User: The target is a TlpA family protein disulfide reductase from Myroides.

Target sequence: MGDKLPEFKGFTPEDKELTLSSFLEGKKLVLVDVWASWCGPCRQENPNVVKTYEDYHKLGFDIIGYSLDKDKVAWVKAIAADKLTWAQVSNLQFWKDPIVADYGIQGIPANYLIDGNGVIVAMDLRGNELGEKIKELLVK

Starting nanobody, numbered sequentially: EVQLQASGGGLVQAGGSLRLSCAASRSLDEMQLLGWYRQAPGKQRELVASIESDGETDYPDSVKGRFAISRDNAENTVYLQMNSLKPEDTAVYYCNTVLGFIRVFWGQGTQVTVSS

Co-folded model of the target and the binder:
Amino acid sequence: MGDKLPEFKGFTPEDKELTLSSFLEGKKLVLVDVWASWCGPCRQENPNVVKTYEDYHKLGFDIIGYSLDKDKVAWVKAIAADKLTWAQVSNLQFWKDPIVADYGIQGIPANYLIDGNGVIVAMDLRGNELGEKIKELLVK
Amino acid sequence: EVQLQASGGGLVQAGGSLRLSCAASRSLDEMQLLGWYRQAPGKQRELVASIESDGETDYPDSVKGRFAISRDNAENTVYLQMNSLKPEDTAVYYCNTVLGFIRVFWGQGTQVTVSS
């Protein structure tokens, strides 16, 4: 906590390259959400993430999803099914993805709440804790 | 829970070979991916070999043709055969595994030092 989140690069479902630094331009508070279509606990949390996005996006909260999927079709279907309308990237490399080693990820779902400079302000928020922390940071 | 015990590191001359072992506390059949990583001082940890449950292997260009990952399900052990070693291969080597698709477990590192 207090450290900058390492850079990543991934590709959107439309095969456009997106980096963390480019996504952060002009952003106030960002959740980096590491997930996969085949991750049961990720899918179970997704409705809460959608609710949180709906509640706080207009107040300056944004999300970038980073998927450990290997199959693009499954990834895209899950995005649609779970209504994950924010920016989404993947390298389609499963657990071989560089983010796993670079971030020290020991399991998914994993998330990192960062400010516009990429500084980590919270990690691994789930359920009520996610919305509560974002409210604390954006609503005074 | 999975415990991974990496061993087989040591000092070797350039051009030499080493075989690293990673013993798992559970059956390798339960694991979706097994990998070897290395971390040199001041560098990020990087993948050097992986093997999937179907036997498919993957290597970065820096070690392709020189390193080989294999598994022995009867011994619950993953191996990394390292040939034609170079000084730039000097690092702490780690094994890892993916269990239940969503959890990653790492072993303690073993030091490999390649002298010129």

Model: All structures and binding effects discussed here are computed, not measured.

User: The first step is Ser50Asn/Arg103Lys. Binder Ser50 in CDR2 rests against target Lys96, while Arg103 in CDR3 grazes target Trp95, Gln106 and Gly107. Does the pair confer improved recognition?

Model: No, predicted recognition worsens. No reliable pose emerges to explain why, and the starting design remains the template.

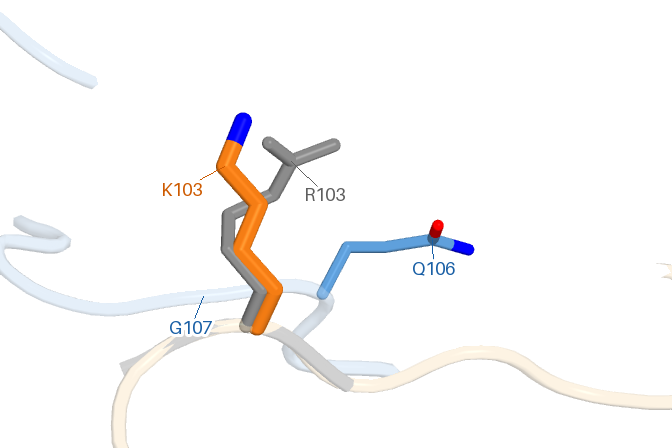
Arg103Lys beside target Gln106 and Gly107, with the old side chain gray, the new one orange and target residues blue. These views use one predicted model apiece and draw its polar contacts as dashes; only those that persist from model to model count as bonds in the text.

User: Next is Ser50Ala/Glu56Tyr/Val104Glu. Ser50 meets target Lys96, and CDR2's Glu56 brushes target Lys70. CDR3's Val104 lies against target Trp95 and Gln106, pairing backbones with the latter. In what direction, if any, would binding move?

Model: Downward, in the prediction, with no dependable pose. A charge beside target Trp95 may be costly, but Val104Glu is not tested alone.

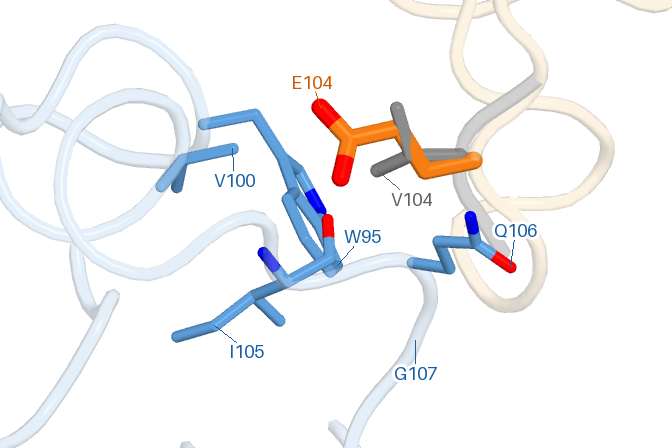
Val104Glu overlaid on the template's pose, near target Trp95, Ile105 and Gln106.

User: Binder Leu34 in CDR1 has no stable target contact. Any binding benefit from Leu34His?

Model: Yes, a predicted benefit, and this becomes the template. His34 makes no lasting contact either, so the contacts do not explain the gain.

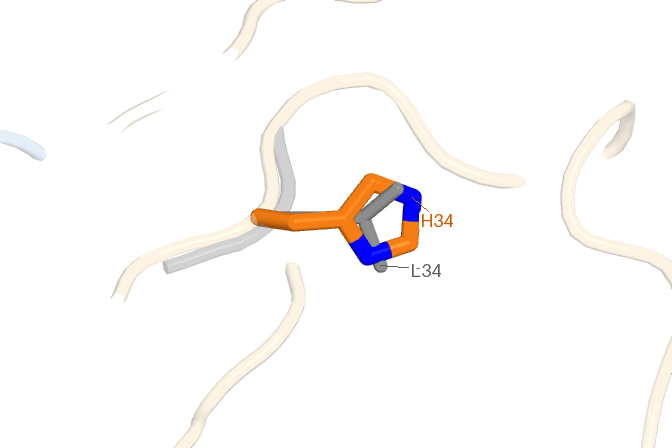
Leu34His, with no target residue close enough to draw.

User: Binder Ser50 touches target Lys96, and CDR2's Asp58 forms a salt bridge with it. CDR3's Phe101 contacts target Trp38 and Phe94, with a backbone hydrogen bond to Trp95. Does Ser50Asn/Asp58Asn/Phe101Ile leave binding unchanged?

Model: No, predicted binding goes down sharply, and the pose is uncertain. Losing both a charge pair and an aromatic ring could account for it.

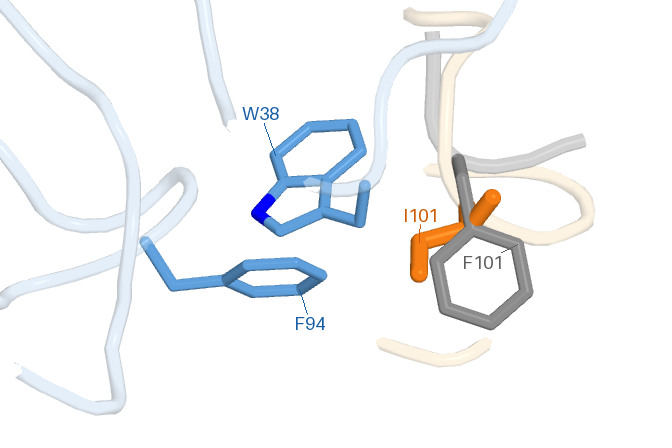
Phe101Ile beside target Trp38 and Phe94.

User: CDR1's Leu33 sits against target Phe94, Trp95 and Lys96, and binder Glu56 now bridges to target Lys70. CDR3's Ile102 touches target Trp38, Cys39, Pro41 and Ile108, pairing backbones with Ile108. Does Leu33Phe/Glu56Lys/Ile102Asn represent an improvement?

Model: Yes, a predicted improvement, and all three mutations enter the template. Phe33 lies on target Trp95 and Lys96, while Lys56 has no stable contact. Asn102 gives up the isoleucine's packing but keeps the backbone pairing and adds a hydrogen bond to target Ile108's backbone.

Elsewhere, binder Asp58 replaces Ser50 in packing against target Lys96, binder Val104 reaches target Ile105, and binder Phe101 leaves target Phe94. The new ring or hydrogen bond may help, but the credit cannot be assigned.

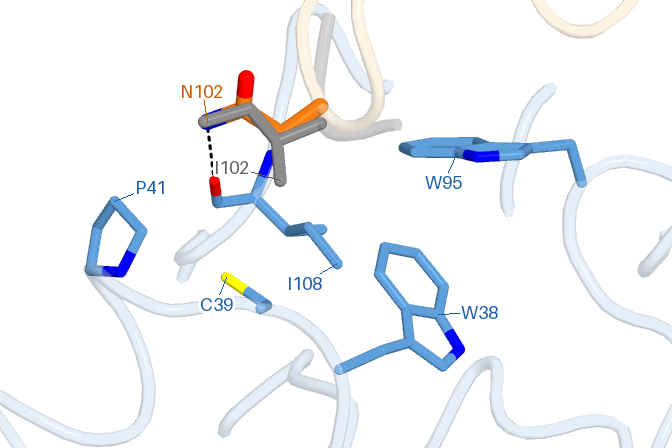
Ile102Asn among target Trp38, Cys39, Pro41, Trp95 and Ile108.

User: Binder Asp58 pairs with target Lys96, and Asn102 bonds to target Ile108's backbone. Does Asp58Glu/Asn102Arg confer improved recognition?

Model: No, modelled recognition worsens. Glu58 keeps the salt bridge, and Arg102 keeps the hydrogen bonds while adding contact with target Pro41 and Ile108. The contacts leave this decline unexplained.

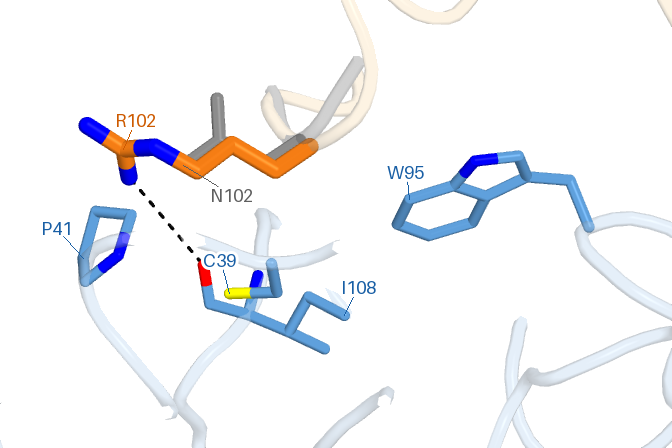
Asn102Arg near target Cys39, Pro41, Trp95 and Ile108.

User: Binder Phe33 covers target Trp95 and Lys96, and Asp58 holds that same lysine. Which way, if any, would Phe33Met/Asp58Glu move binding?

Model: Steeply downward, as computed, without a trustworthy pose. Flexible methionine may replace a flat ring poorly, though Asp58Glu is shared with the previous setback and could contribute.

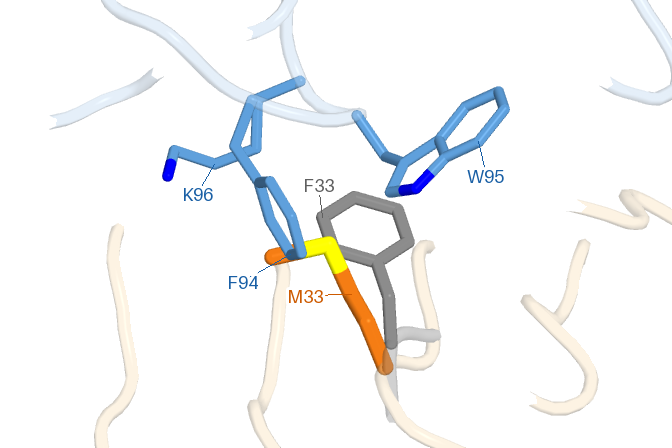
Phe33Met beside target Phe94, Trp95 and Lys96.

User: With Phe33 on target Trp95 and Lys96, and Arg103 skimming target Gln106 and Gly107, is there any benefit from Phe33Arg/Arg103Lys?

Model: None. It's a large predicted liability, and the binder cannot be placed reliably. Arginine would bring positive charge beside target Lys96, which is plausibly unfavorable.

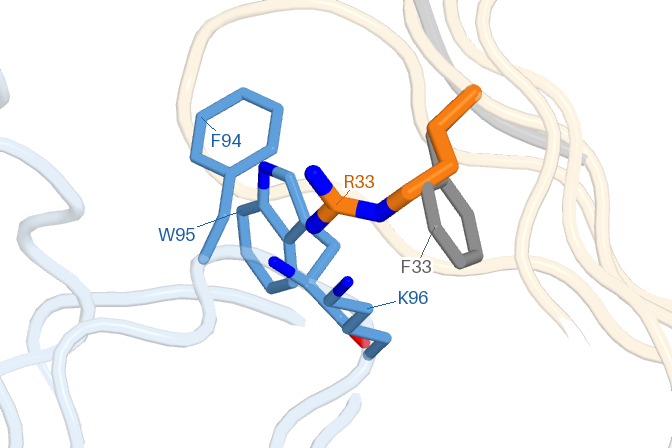
Phe33Arg overlaid on the template's pose, by target Phe94, Trp95 and Lys96.

User: Phe33 contacts target Trp95 and Lys96, Asn102 bonds to target Ile108, and Val104 nestles against target Trp95, Ile105 and Gln106. Does Phe33Glu/Asn102Ile/Val104Asp leave binding unchanged?

Model: No, expected binding falls a long way, with no clear pose. Two acids replace nonpolar groups around target Trp95, where shedding their water is probably expensive.

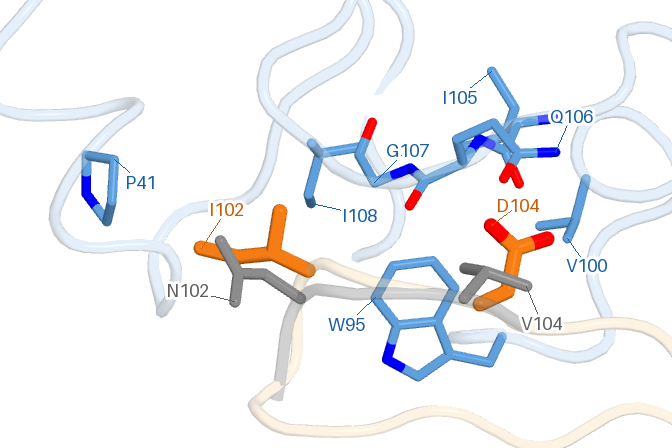
Asn102Ile/Val104Asp overlaid on the template's pose, near target Trp95, Ile105, Gln106 and Ile108.

User: Ser50 now only grazes target Lys96, as Arg103 does target Gln106 and Gly107. Is Ser50Thr/Arg103Ile an improvement?

Model: No, a predicted regression. Both new residues remain marginal contacts. Binder framework Trp106 gains a hydrogen bond to target Ile105's backbone, but Asp58 loses its packing against target Lys96, which may matter more.

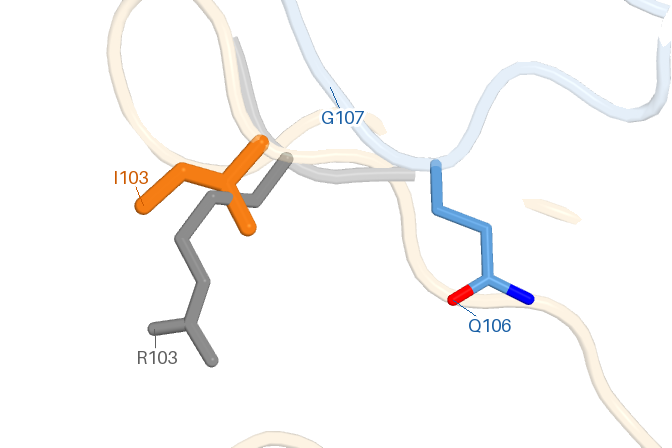
Arg103Ile beside target Gln106 and Gly107.

User: Binder Phe101 leans on target Trp38. Does Phe101Tyr confer improved recognition?

Model: No; predicted recognition is essentially unaffected, so the template keeps phenylalanine. Tyr101 still meets target Trp38 and makes a backbone hydrogen bond to target Trp95. Either ring apparently serves.

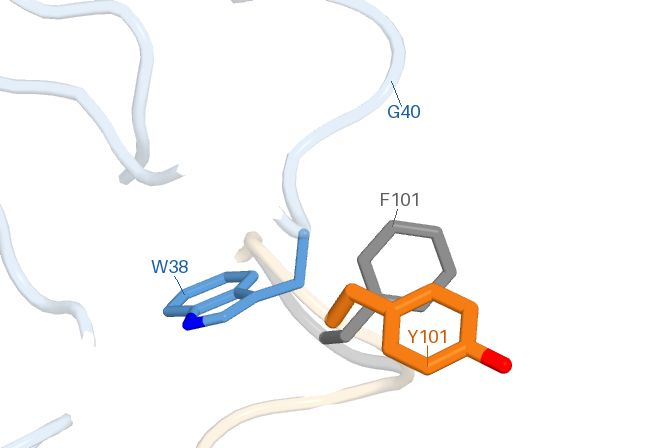
Phe101Tyr beside target Trp38 and Gly40.

User: CDR2's Glu52 forms a salt bridge with target Lys70 and touches Phe94, while Ser50 brushes target Lys96. In what direction, if any, would Ser50Val/Glu52Gly move binding?

Model: Far downward, by prediction, with no settled pose. Glycine can supply neither the charge nor the packing of glutamate, a likely cost, although valine may also hurt.

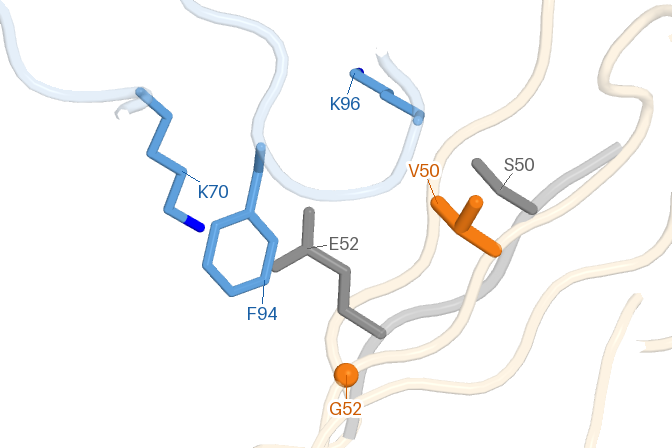
Ser50Val/Glu52Gly near target Lys70, Phe94 and Lys96.

User: Phe33 rests on target Trp95 and Lys96, and Glu52 engages target Lys70 and Phe94. Any binding benefit from Phe33Ala/Glu52Arg?

Model: None. It's a severe liability in the model, and the pose is unresolved. Alanine removes the ring and arginine may repel target Lys70, but their effects are not separated.

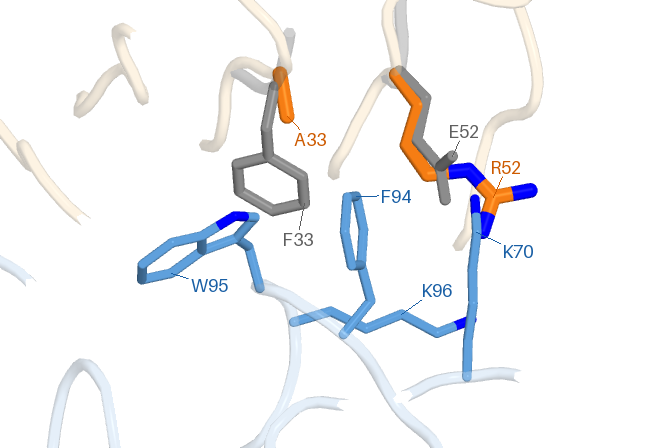
Phe33Ala/Glu52Arg overlaid on the template's pose, by target Lys70, Phe94, Trp95 and Lys96.

User: Does Ser50Val alone, at that glancing contact with target Lys96, leave binding unchanged?

Model: No, computed binding goes down. Val50 itself hardly meets the lysine, but binder Asp58 and framework Leu47 both stop packing against it. A branched side chain may disturb these neighbors, consistent with the threonine variant.

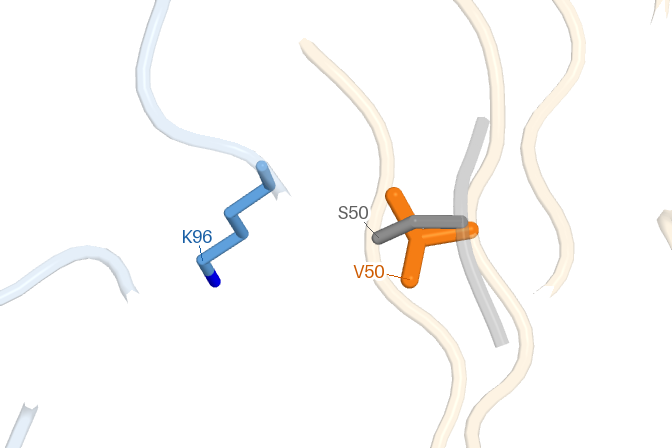
Ser50Val beside target Lys96.

User: Neither Ser53 in CDR2 nor Gly100 in CDR3 has a persistent target contact. Does Ser53Ala/Gly100Tyr represent an improvement?

Model: Yes, a large predicted improvement, and both join the template. Neither new residue holds a steady contact. However, binder Gln32 gains a hydrogen bond to target Trp95, and binder Asn102 settles against that tryptophan. Phe101 leaves target Trp38, and Asn102 loses its extra hydrogen bond to target Ile108. The loops may be reshaped around Trp95, though neither mutation can be credited alone.

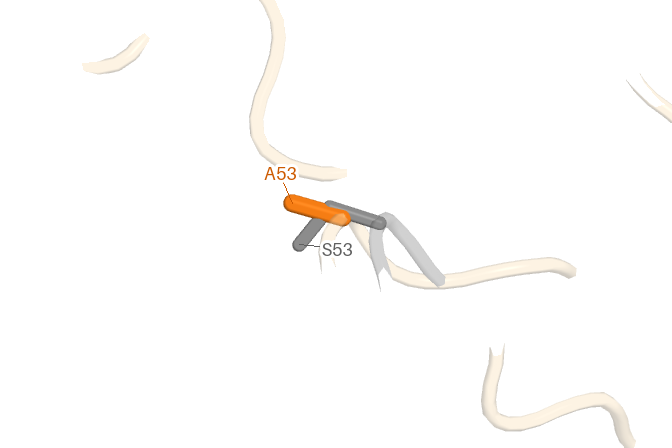
Ser53Ala, with no target residue near enough to show.

User: Asp58 bridges to target Lys96, and CDR3's Val98 touches target Trp95. Does Asp58Gln/Val98Ile confer improved recognition?

Model: No, predicted recognition worsens greatly, leaving no convincing pose. Neutralizing the acid is a plausible cause, and the larger isoleucine might also crowd the tryptophan.

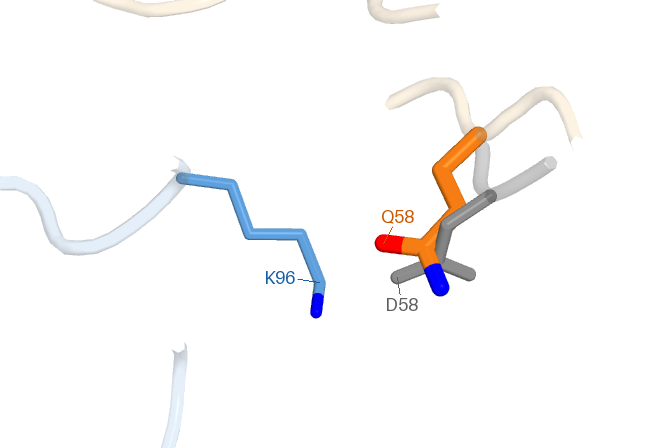
Asp58Gln beside target Lys96.

User: Asp58 both packs against target Lys96 and pairs with its charge. Where, if anywhere, would Asp58Arg alone move binding?

Model: Strongly downward, in the prediction. Arg58 still lies against the lysine, but the salt bridge is gone, and binder Asn102 loses packing with target Ile108. This single mutation suggests that charge matters here, beyond simple contact.

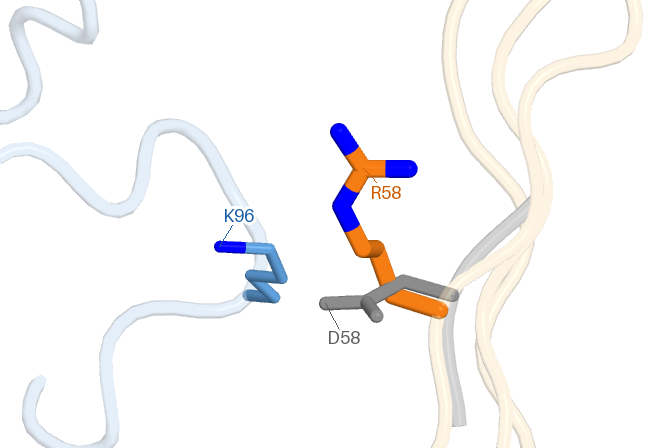
Asp58Arg beside target Lys96.

User: Asp58 pairs with target Lys96, Asn102 contacts target Trp95 and Ile108, and Val104 meets target Trp95, Ile105 and Gln106. Any benefit from Asp58Ser/Asn102Gly/Val104Ser?

Model: None. It's a major predicted liability, with no reliable placement. These smaller residues could still make backbone bonds, but probably sacrifice too much packing along with the salt bridge.

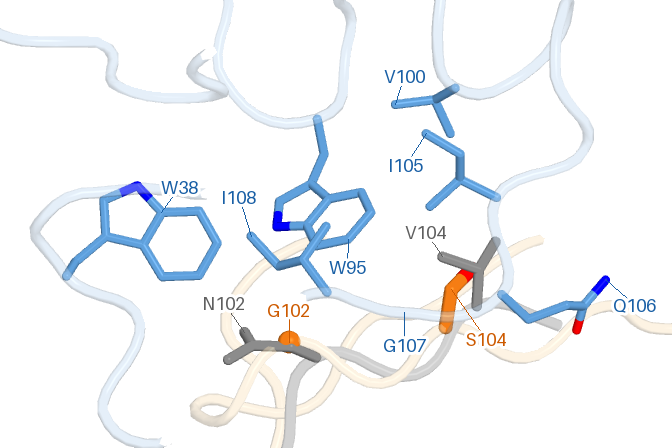
Asn102Gly/Val104Ser near target Trp95, Ile105, Gln106 and Ile108.

User: Which design is best overall?

Model: The template carrying Leu33Phe/Leu34His/Ser53Ala/Glu56Lys/Gly100Tyr/Ile102Asn. It is predicted to bind far better than the start, with a confidently modelled interface.

Final sequence: EVQLQASGGGLVQAGGSLRLSCAASRSLDEMQFHGWYRQAPGKQRELVASIEADGKTDYPDSVKGRFAISRDNAENTVYLQMNSLKPEDTAVYYCNTVLYFNRVFWGQGTQVTVSS

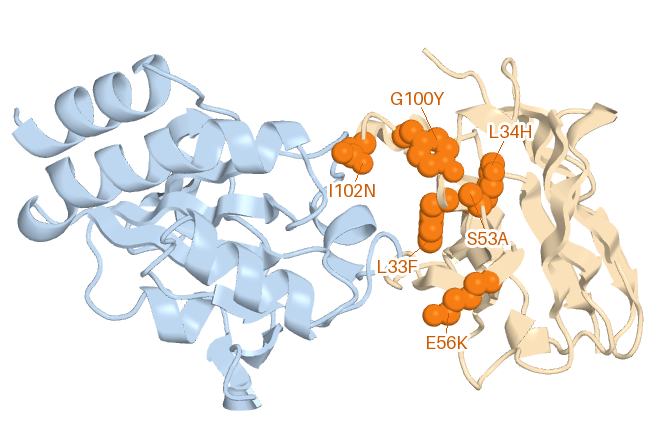
The final complex, with the target pale blue, the binder pale orange and side chains that differ from the start as orange spheres.

User: What does this target want from a binder?

Model: The predictions favor close, largely nonpolar packing around target Trp95, supplied by binder Phe33, Val98 and Val104, with polar Gln32 and Asn102 alongside. They also favor acids facing the target's lysines: Glu52 for Lys70 and, with more direct evidence, Asp58 for Lys96. Binder positions 102 and 104 pair backbones with target Ile108 and Gln106. In the framework, Leu47 supports target Lys96, while Tyr37 and Trp106 rest on target Ala101.

Away from direct contact, the predictions favor binder His34 and the Ala53/Tyr100 pair. They disfavor valine in place of the small serine at 50, and positive charge at 58. On the weaker evidence of combined mutations, they also argue against removing the acid at 52, replacing the ring at 33, or putting an acid at 104.